# Shaping a minibinder for a sulfhydrogenase FAD-binding domain

The surface this binder covers is made mostly of strands and loops, with aromatic and aliphatic side chains set among charged ones. It belongs to the FAD-binding FR-type domain of sulfhydrogenase 2 subunit gamma from Pyrococcus furiosus.

Target sequence: YRSYDARIIEVKELTSREKLFSLKFLDNEIEENFTFKPGQFVIVDIRGFGEFPISLCSSPTRRPIQLCIRRVGRMTKFIHKMNEGDIIGIRGPYGNGFPM

Starting minibinder, 63 residues: MEKYKYLHLFNLEIEKNGKTYKFPASQLSELSGEETAKFLEKNFKEGFKKYKVKVTYERKVKI

This is the structural model for those sequences.
């Protein structure tokens, strides 16, 4: 299944090790139709480098969609070096969600 | 309207071919961090059925 391009529209440092990434899909139909439940996750695809799972940390009813990513290994260290305007791929959502 | 004040932070471990890979995870939730970890683990297991998956709660941060 294909990943969809999303632009990093804001990067916020939450702690010395965690950054909050706000995303907007490039395709407006994808942006409008992308839905998720609390507890679901996506696969972040960094083209030519690799992919990793990350939970969706924003409210499903709010935009932008946000990811909180702690710097712990190779892939997360790489995305911590990315900036506003950069593009990542998103696949999903995956998981059954929470009963909330 | 009052929203969540805190974001729960977790460690995700996926064991693949005898090797363990570590990833971060986070979630807004009205449940405790420990209860949220159980549901996140269930959701990650659904996505990684072939692998051993473990989610442990670490802490919360204010947002």
């Amino acid at each position: 299944y294909r990943s969809y391009d999303a632009r990093i529209i804001e990067v916020k440092e939450l702690t010395s090790r965690e950054k909050l990434f706000s995303l907007k899909f490039l395709d407006n139909e994808i942006e409008e139709n992308f839905t998720f439940k609390p507890g679901q996750f996506v696969i972040v695809d960094i083209r030519g480098f690799g992919e990793f799972p990350i939970s969706l940390c924003s409210s499903p009813t709010r935009r932008p969609i946000q990811l909180c990513i702690r710097r712990v290994g190779r892939m997360t260290k790489f995305i911590h070096k990315m900036n506003e305007g950069d593009i990542i791929g998103i696949r999903g959502p995956y998981g059954n969600g929470f009963p909330m | 309207m009052e929203k969540y004040k805190y974001l729960h932070l977790f460690n995700l471990e996926i064991e693949k071919n005898g090797k363990t890979y570590k990833f971060p995870a986070s979630q807004l939730s009205e449940l405790s961090g420990e209860e949220t970890a159980k549901f996140l683990e269930k959701n990650f297991k659904e996505g990684f059925k072939k692998y051993k998956v473990k989610v442990t709660y670490e802490r919360k941060v204010k947002i």

All structures and binding outcomes here are computed by a model, not measured. Each mutant is made from the best design so far, called the template, and compared with it. Substitutions are always in the binder.

## 1. F23Y and E46Q

The starting design has no reliable pose, so F23 in its second strand and E46 in its helix have no known partners. What follows from adding a hydroxyl with F23Y and removing a charge with E46Q?

Prediction: The modelled interaction gets stronger, and this mutant becomes the template. Y23 rests against target F52 and P53, while Q46 hydrogen-bonds to target N96, including its backbone. Either ring packing or amide bonding could help settle the pose.

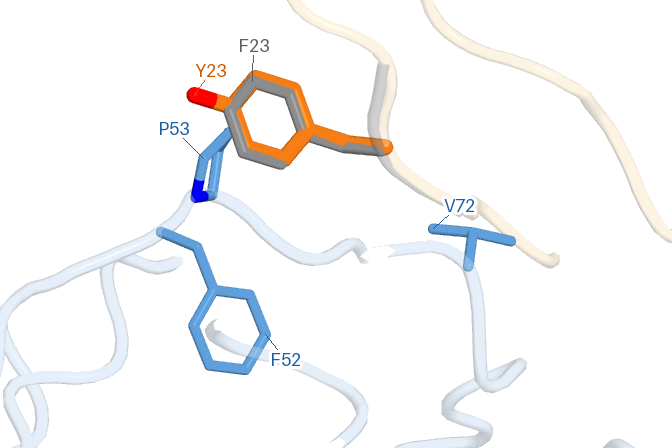
F23Y beside target F52 and P53, with the old side chain gray, the new one orange and target residues blue. Only one of the repeated predictions is pictured each time, with dashes for its possible hydrogen bonds; a bond that most other predictions lack is treated as absent in the text.

## 2. L28P and F39L

Binder loop residue L28 touches target C57 and S58, and helical F39 lies against target F98 and P99. How do L28P and F39L fare?

Prediction: The pair outperforms the template in silico and is kept. P28 retains target C57, L39 retains both partners, and binder S26 now reaches target C68. Proline may stiffen the loop, or leucine may fit more comfortably.

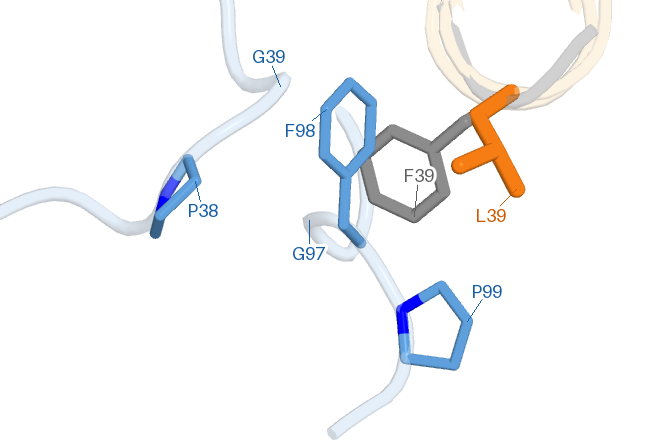
F39L near target F98 and P99.

## 3. F10M and F44R

In the binder's first strand, F10 hydrogen-bonds through its backbone to target R70, while helical F44 meets target F41. What happens when F10M and F44R replace both rings?

Prediction: Predicted affinity falls sharply, and the binder cannot be placed reliably. Trading aromatic packing for a charge beside target F41 is a plausible cause, though F10M may contribute.

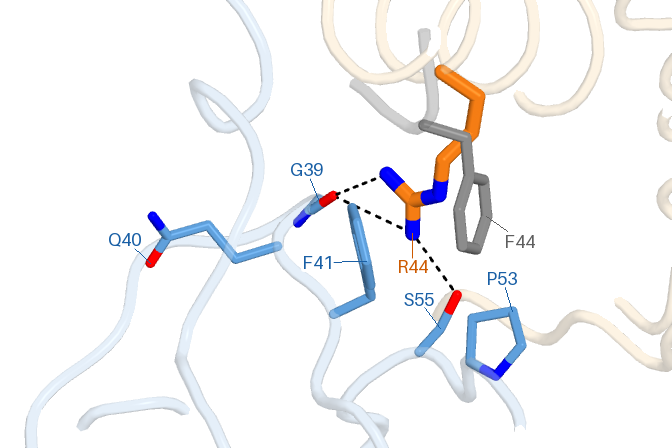
F44R near target F41 and P53.

## 4. L9K and S26F

Binder L9 leans on target E18. S26, in the second strand, makes a backbone hydrogen bond to target S55 and touches C68. What do L9K and S26F bring?

Prediction: This mutant is far inferior by the score and has no dependable pose. Lysine could in principle pair with target E18, but phenylalanine probably crowds a strand lying close to the target.

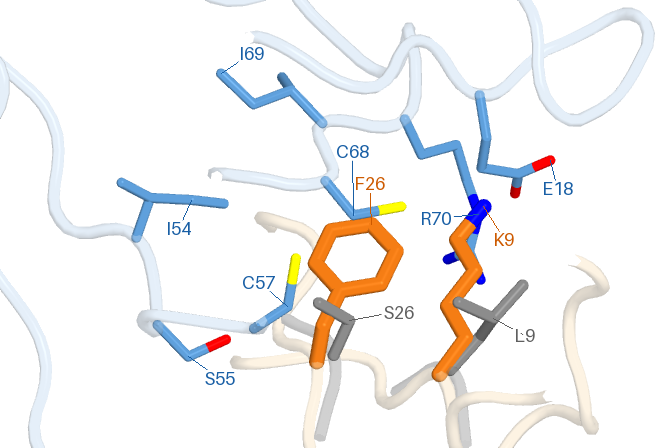
S26F and L9K, overlaid on the template's pose, near target E18, S55 and C68.

## 5. L9K and P24D

Binder L9 contacts target E18, and P24 in the second strand nestles against target I69, R70 and T76. How does L9K do alongside P24D?

Prediction: The substitutions are predicted to destabilize the complex severely, leaving no clear pose. Aspartate may be costly to bury despite the nearby target R70. L9K is also suspect, but is never tested alone.

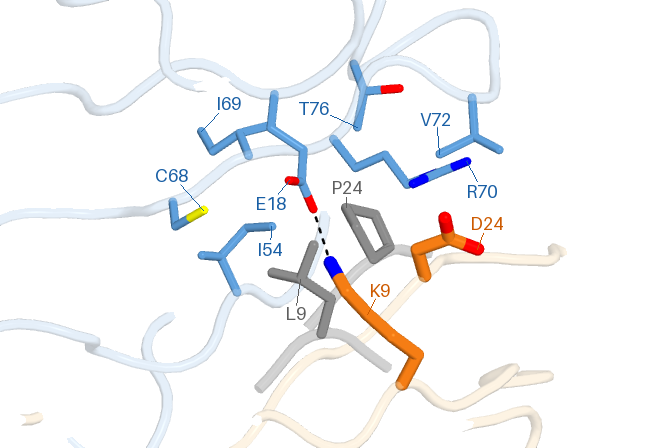
P24D and L9K with target E18, I69, R70 and T76.

## 6. H8K and S26A

H8, in the binder's first strand, has no lasting partner, whereas S26 sits against target S55 and C68. Which way do H8K and S26A move the design?

Prediction: Predicted affinity rises, and both carry forward. K8 stays unengaged, and A26 keeps serine's contacts. Binder Q27 shifts its hydrogen bond from the backbone of target G39 to that of L56, and binder E58 forms a salt bridge with target R70. A small nonpolar methyl may suit target C68, although H8K could act indirectly.

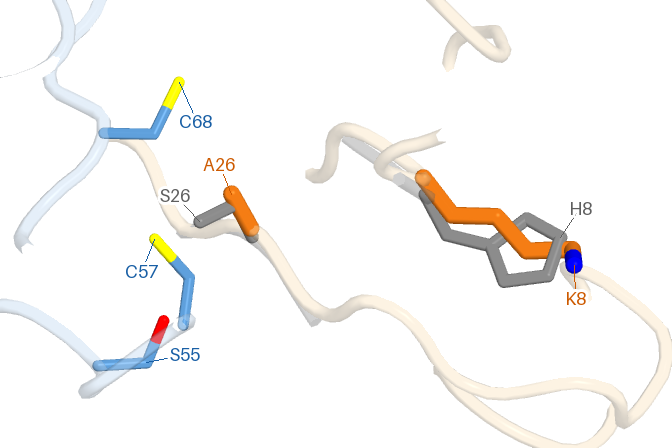
S26A and H8K with target S55, C57 and C68.

## 7. N43H and F44A

On the binder's helix, N43 hydrogen-bonds to the backbone of target N96 and G97, and F44 touches target F41. What comes of N43H with F44A?

Prediction: The modelled interaction gets much weaker, and the pose becomes uncertain. Histidine probably cannot copy asparagine's bonding geometry, and alanine offers little in place of a ring.

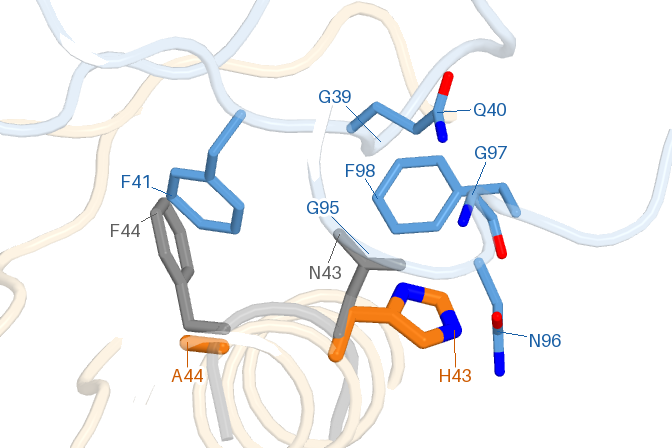
N43H and F44A near target F41, N96 and G97.

## 8. Y23F and P28F

Binder Y23 covers target F52 and P53, and P28 touches target C57. What is the effect of placing phenylalanine at both, as Y23F and P28F?

Prediction: The mutant underperforms in silico by a wide margin. Both residues keep their partners, so direct contacts do not explain it. Elsewhere, binder Y4 loses target S59, L7 loses C57, and Q27 bonds to target G39 again in place of L56, suggesting a shifted fit.

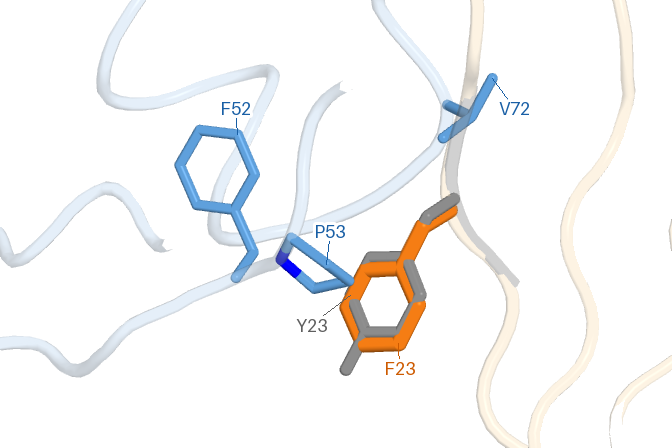
Y23F beside target F52 and P53.

## 9. Y4N and P24Q

Binder loop residue Y4 lies over target S58 and S59, and P24 meets target I69, R70 and T76. How do the amides of Y4N and P24Q compare?

Prediction: They are inferior by the score. N4 holds no steady contact, while Q24 reaches target I54 and bonds to the backbone of C68 but leaves T76. The new bond apparently does not repay the lost ring packing.

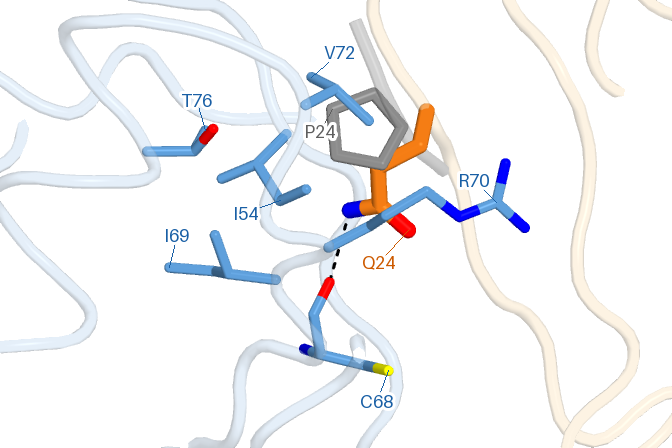
P24Q among target I54, C68, I69 and T76.

## 10. E2S and V61I

E2, in a binder loop, has no regular partner, and V61 in the third strand only grazes target T15. Where do E2S and V61I lead?

Prediction: The pair is predicted to stabilize the complex and joins the template. I61 packs against target L14 and T15, and binder I63 also reaches L14, though the salt bridge from binder E58 disappears. Since S2 remains unengaged, isoleucine's extra carbon is the likelier cause.

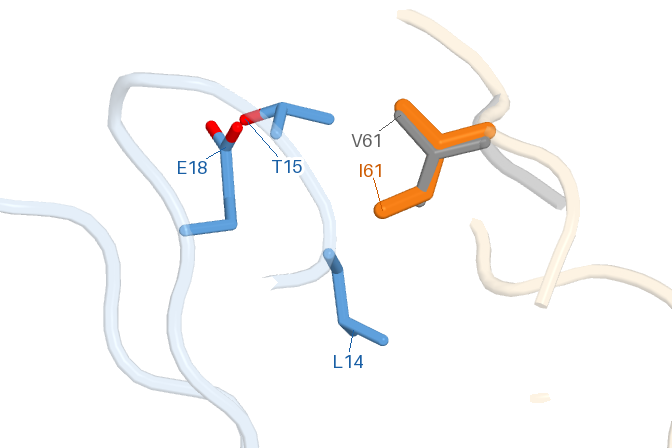
V61I beside target L14 and T15.

## 11. N11L and L39I

N11 in the binder's first strand hydrogen-bonds to target R70, and L39 contacts target F98 and P99. What results from N11L and L39I?

Prediction: The modelled interaction gets weaker. L11 loses the bond, which its side chain cannot make. I39 keeps its partners, but binder S29 and L31 replace Q27 and L40 against target F98. Either the missing bond or this repacking could be responsible.

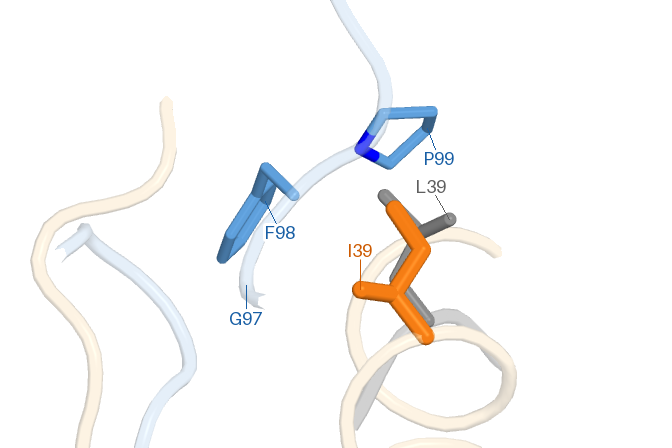
L39I near target F98 and P99.

## 12. F10E and A25K

Binder F10 bonds through its backbone to target R70, and A25 in the second strand just brushes target I54 and S55. How are the charges of F10E and A25K received?

Prediction: Predicted affinity falls steeply, with no trustworthy pose remaining. Lysine may lack room, and losing the ring may unsettle the first strand.

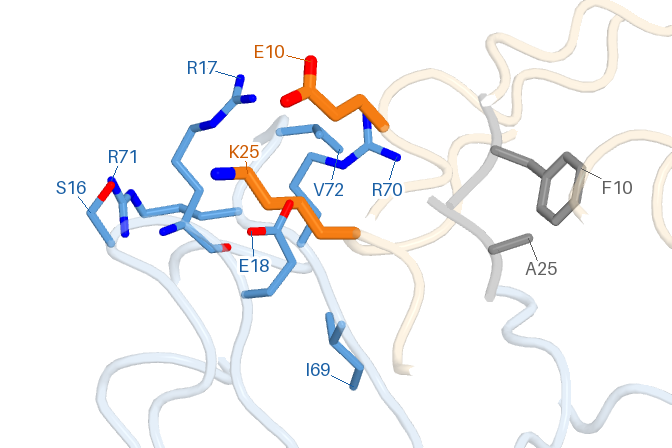
A25K and F10E, overlaid on the template's pose, near target E18, I69 and R70.

## 13. Y23R and A26I

Binder Y23 rests on target F52 and P53, while A26 adjoins target S55 and C68. What does the model make of Y23R with A26I?

Prediction: This mutant greatly underperforms in silico and finds no settled placement. Arginine may be a poor substitute for the ring, and branched isoleucine may push the strand away from target S55.

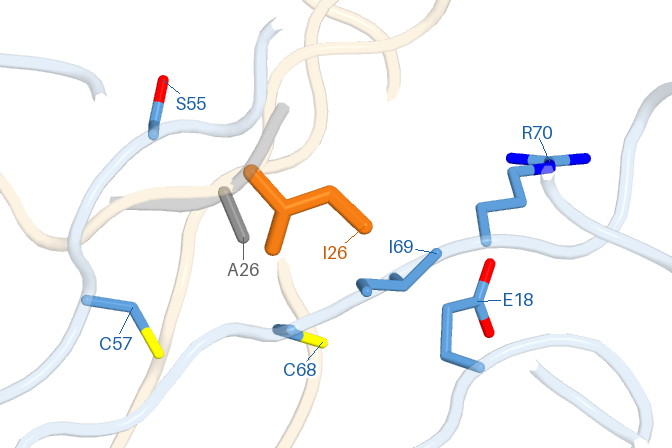
A26I near target S55, C57 and C68.

## 14. E58K and R59Y

In the binder's third strand, E58 now scarcely meets target R70, and R59 forms a salt bridge with target E18 near the like-charged R17. How do E58K and R59Y affect the balance?

Prediction: They are predicted to destabilize the complex. Y59 makes only a hydrogen bond to target E18, K58 remains marginal beside R70, and several contacts vanish elsewhere. The lost charge pairing, perhaps with new repulsion at target R70, seems to outweigh any relief near R17.

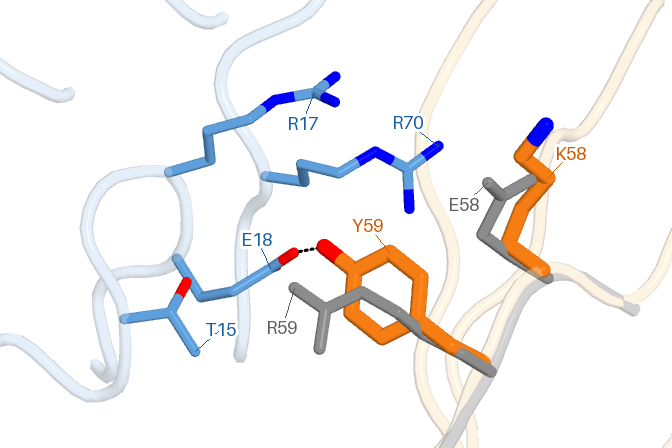
R59Y and E58K with target R17, E18 and R70.

## 15. L39I and I61V

Binder L39 sits against target F98 and P99, and I61 against target L14 and T15. What do the conservative substitutions L39I and I61V do?

Prediction: The result is inferior by the score. V61 loses target L14 and hardly reaches T15. I39 keeps its partners, but packing around target F98 rearranges much as in mutant 11, suggesting that isoleucine's branching alters the helix's fit.

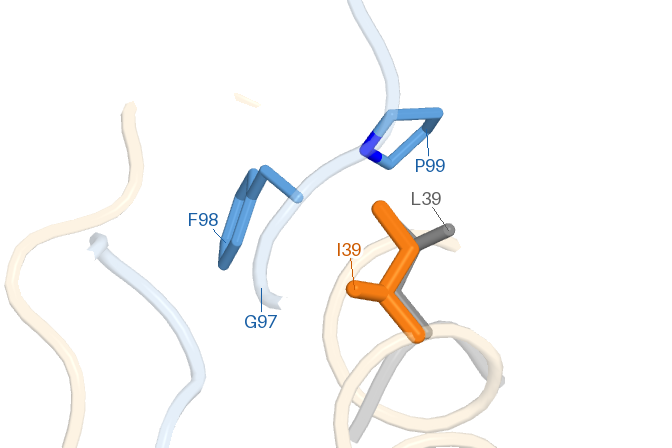
L39I with target G97, F98 and P99.

## 16. K22R and A26T

In the binder's second strand, K22 skims target V72, and A26 contacts target S55 and C68. What happens with K22R and A26T?

Prediction: The modelled interaction gets far weaker. Both positions keep their contacts, binder P24 loses target I69, and binder E58 regains its salt bridge. Threonine may crowd the strand, but the contacts do not account for so large a drop.

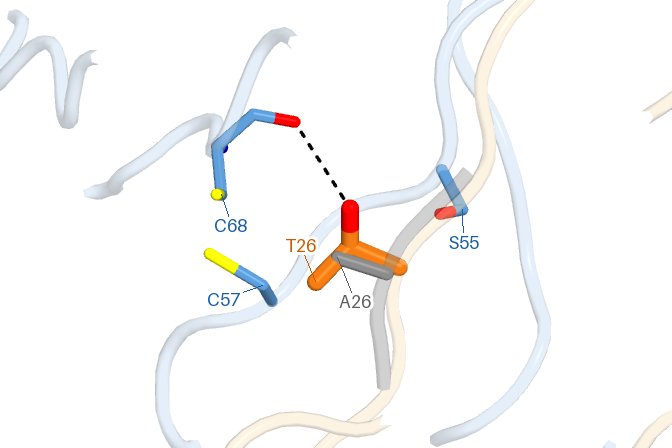
A26T beside target S55, C57 and C68.

## What this target wants from a binder

The best design is mutant 10, far superior to the start by the score and with a confidently modelled interface. It carries E2S, H8K, F23Y, S26A, L28P, F39L, E46Q and V61I.

Final sequence: MSKYKYLKLFNLEIEKNGKTYKYPAAQPSELSGEETAKLLEKNFKQGFKKYKVKVTYERKIKI

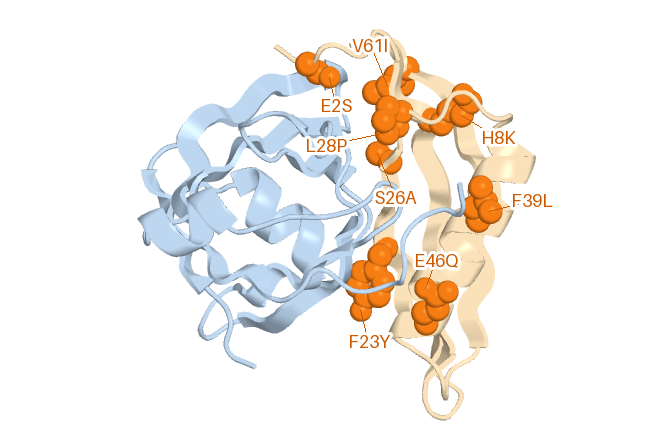
The final complex, with the target pale blue, the binder pale orange and side chains that differ from the start as orange spheres.

Because substitutions come in pairs, preferences at single positions are inferences. In and just after the binder's second strand, the predictions favor tyrosine at 23 against target F52 and P53, prolines at 24 and 28, and a small alanine at 26, where the backbone bonds to target S55.

On the helix, they favor leucine at 39 against target F98 and P99, amides at 43 and 46 for the target backbone around N96, and an aromatic ring at 44 for target F41. Elsewhere they favor keeping binder Y4 over target S58 and S59, binder F10 and N11 at target R70, binder R59 paired with target E18, and binder I61 against target L14 and T15.

They disfavor bulky or branched residues at binder position 26, isoleucine at 39, and charges at 9, 10, 23, 24, 25 or 44, even where an opposite charge lies nearby on the target.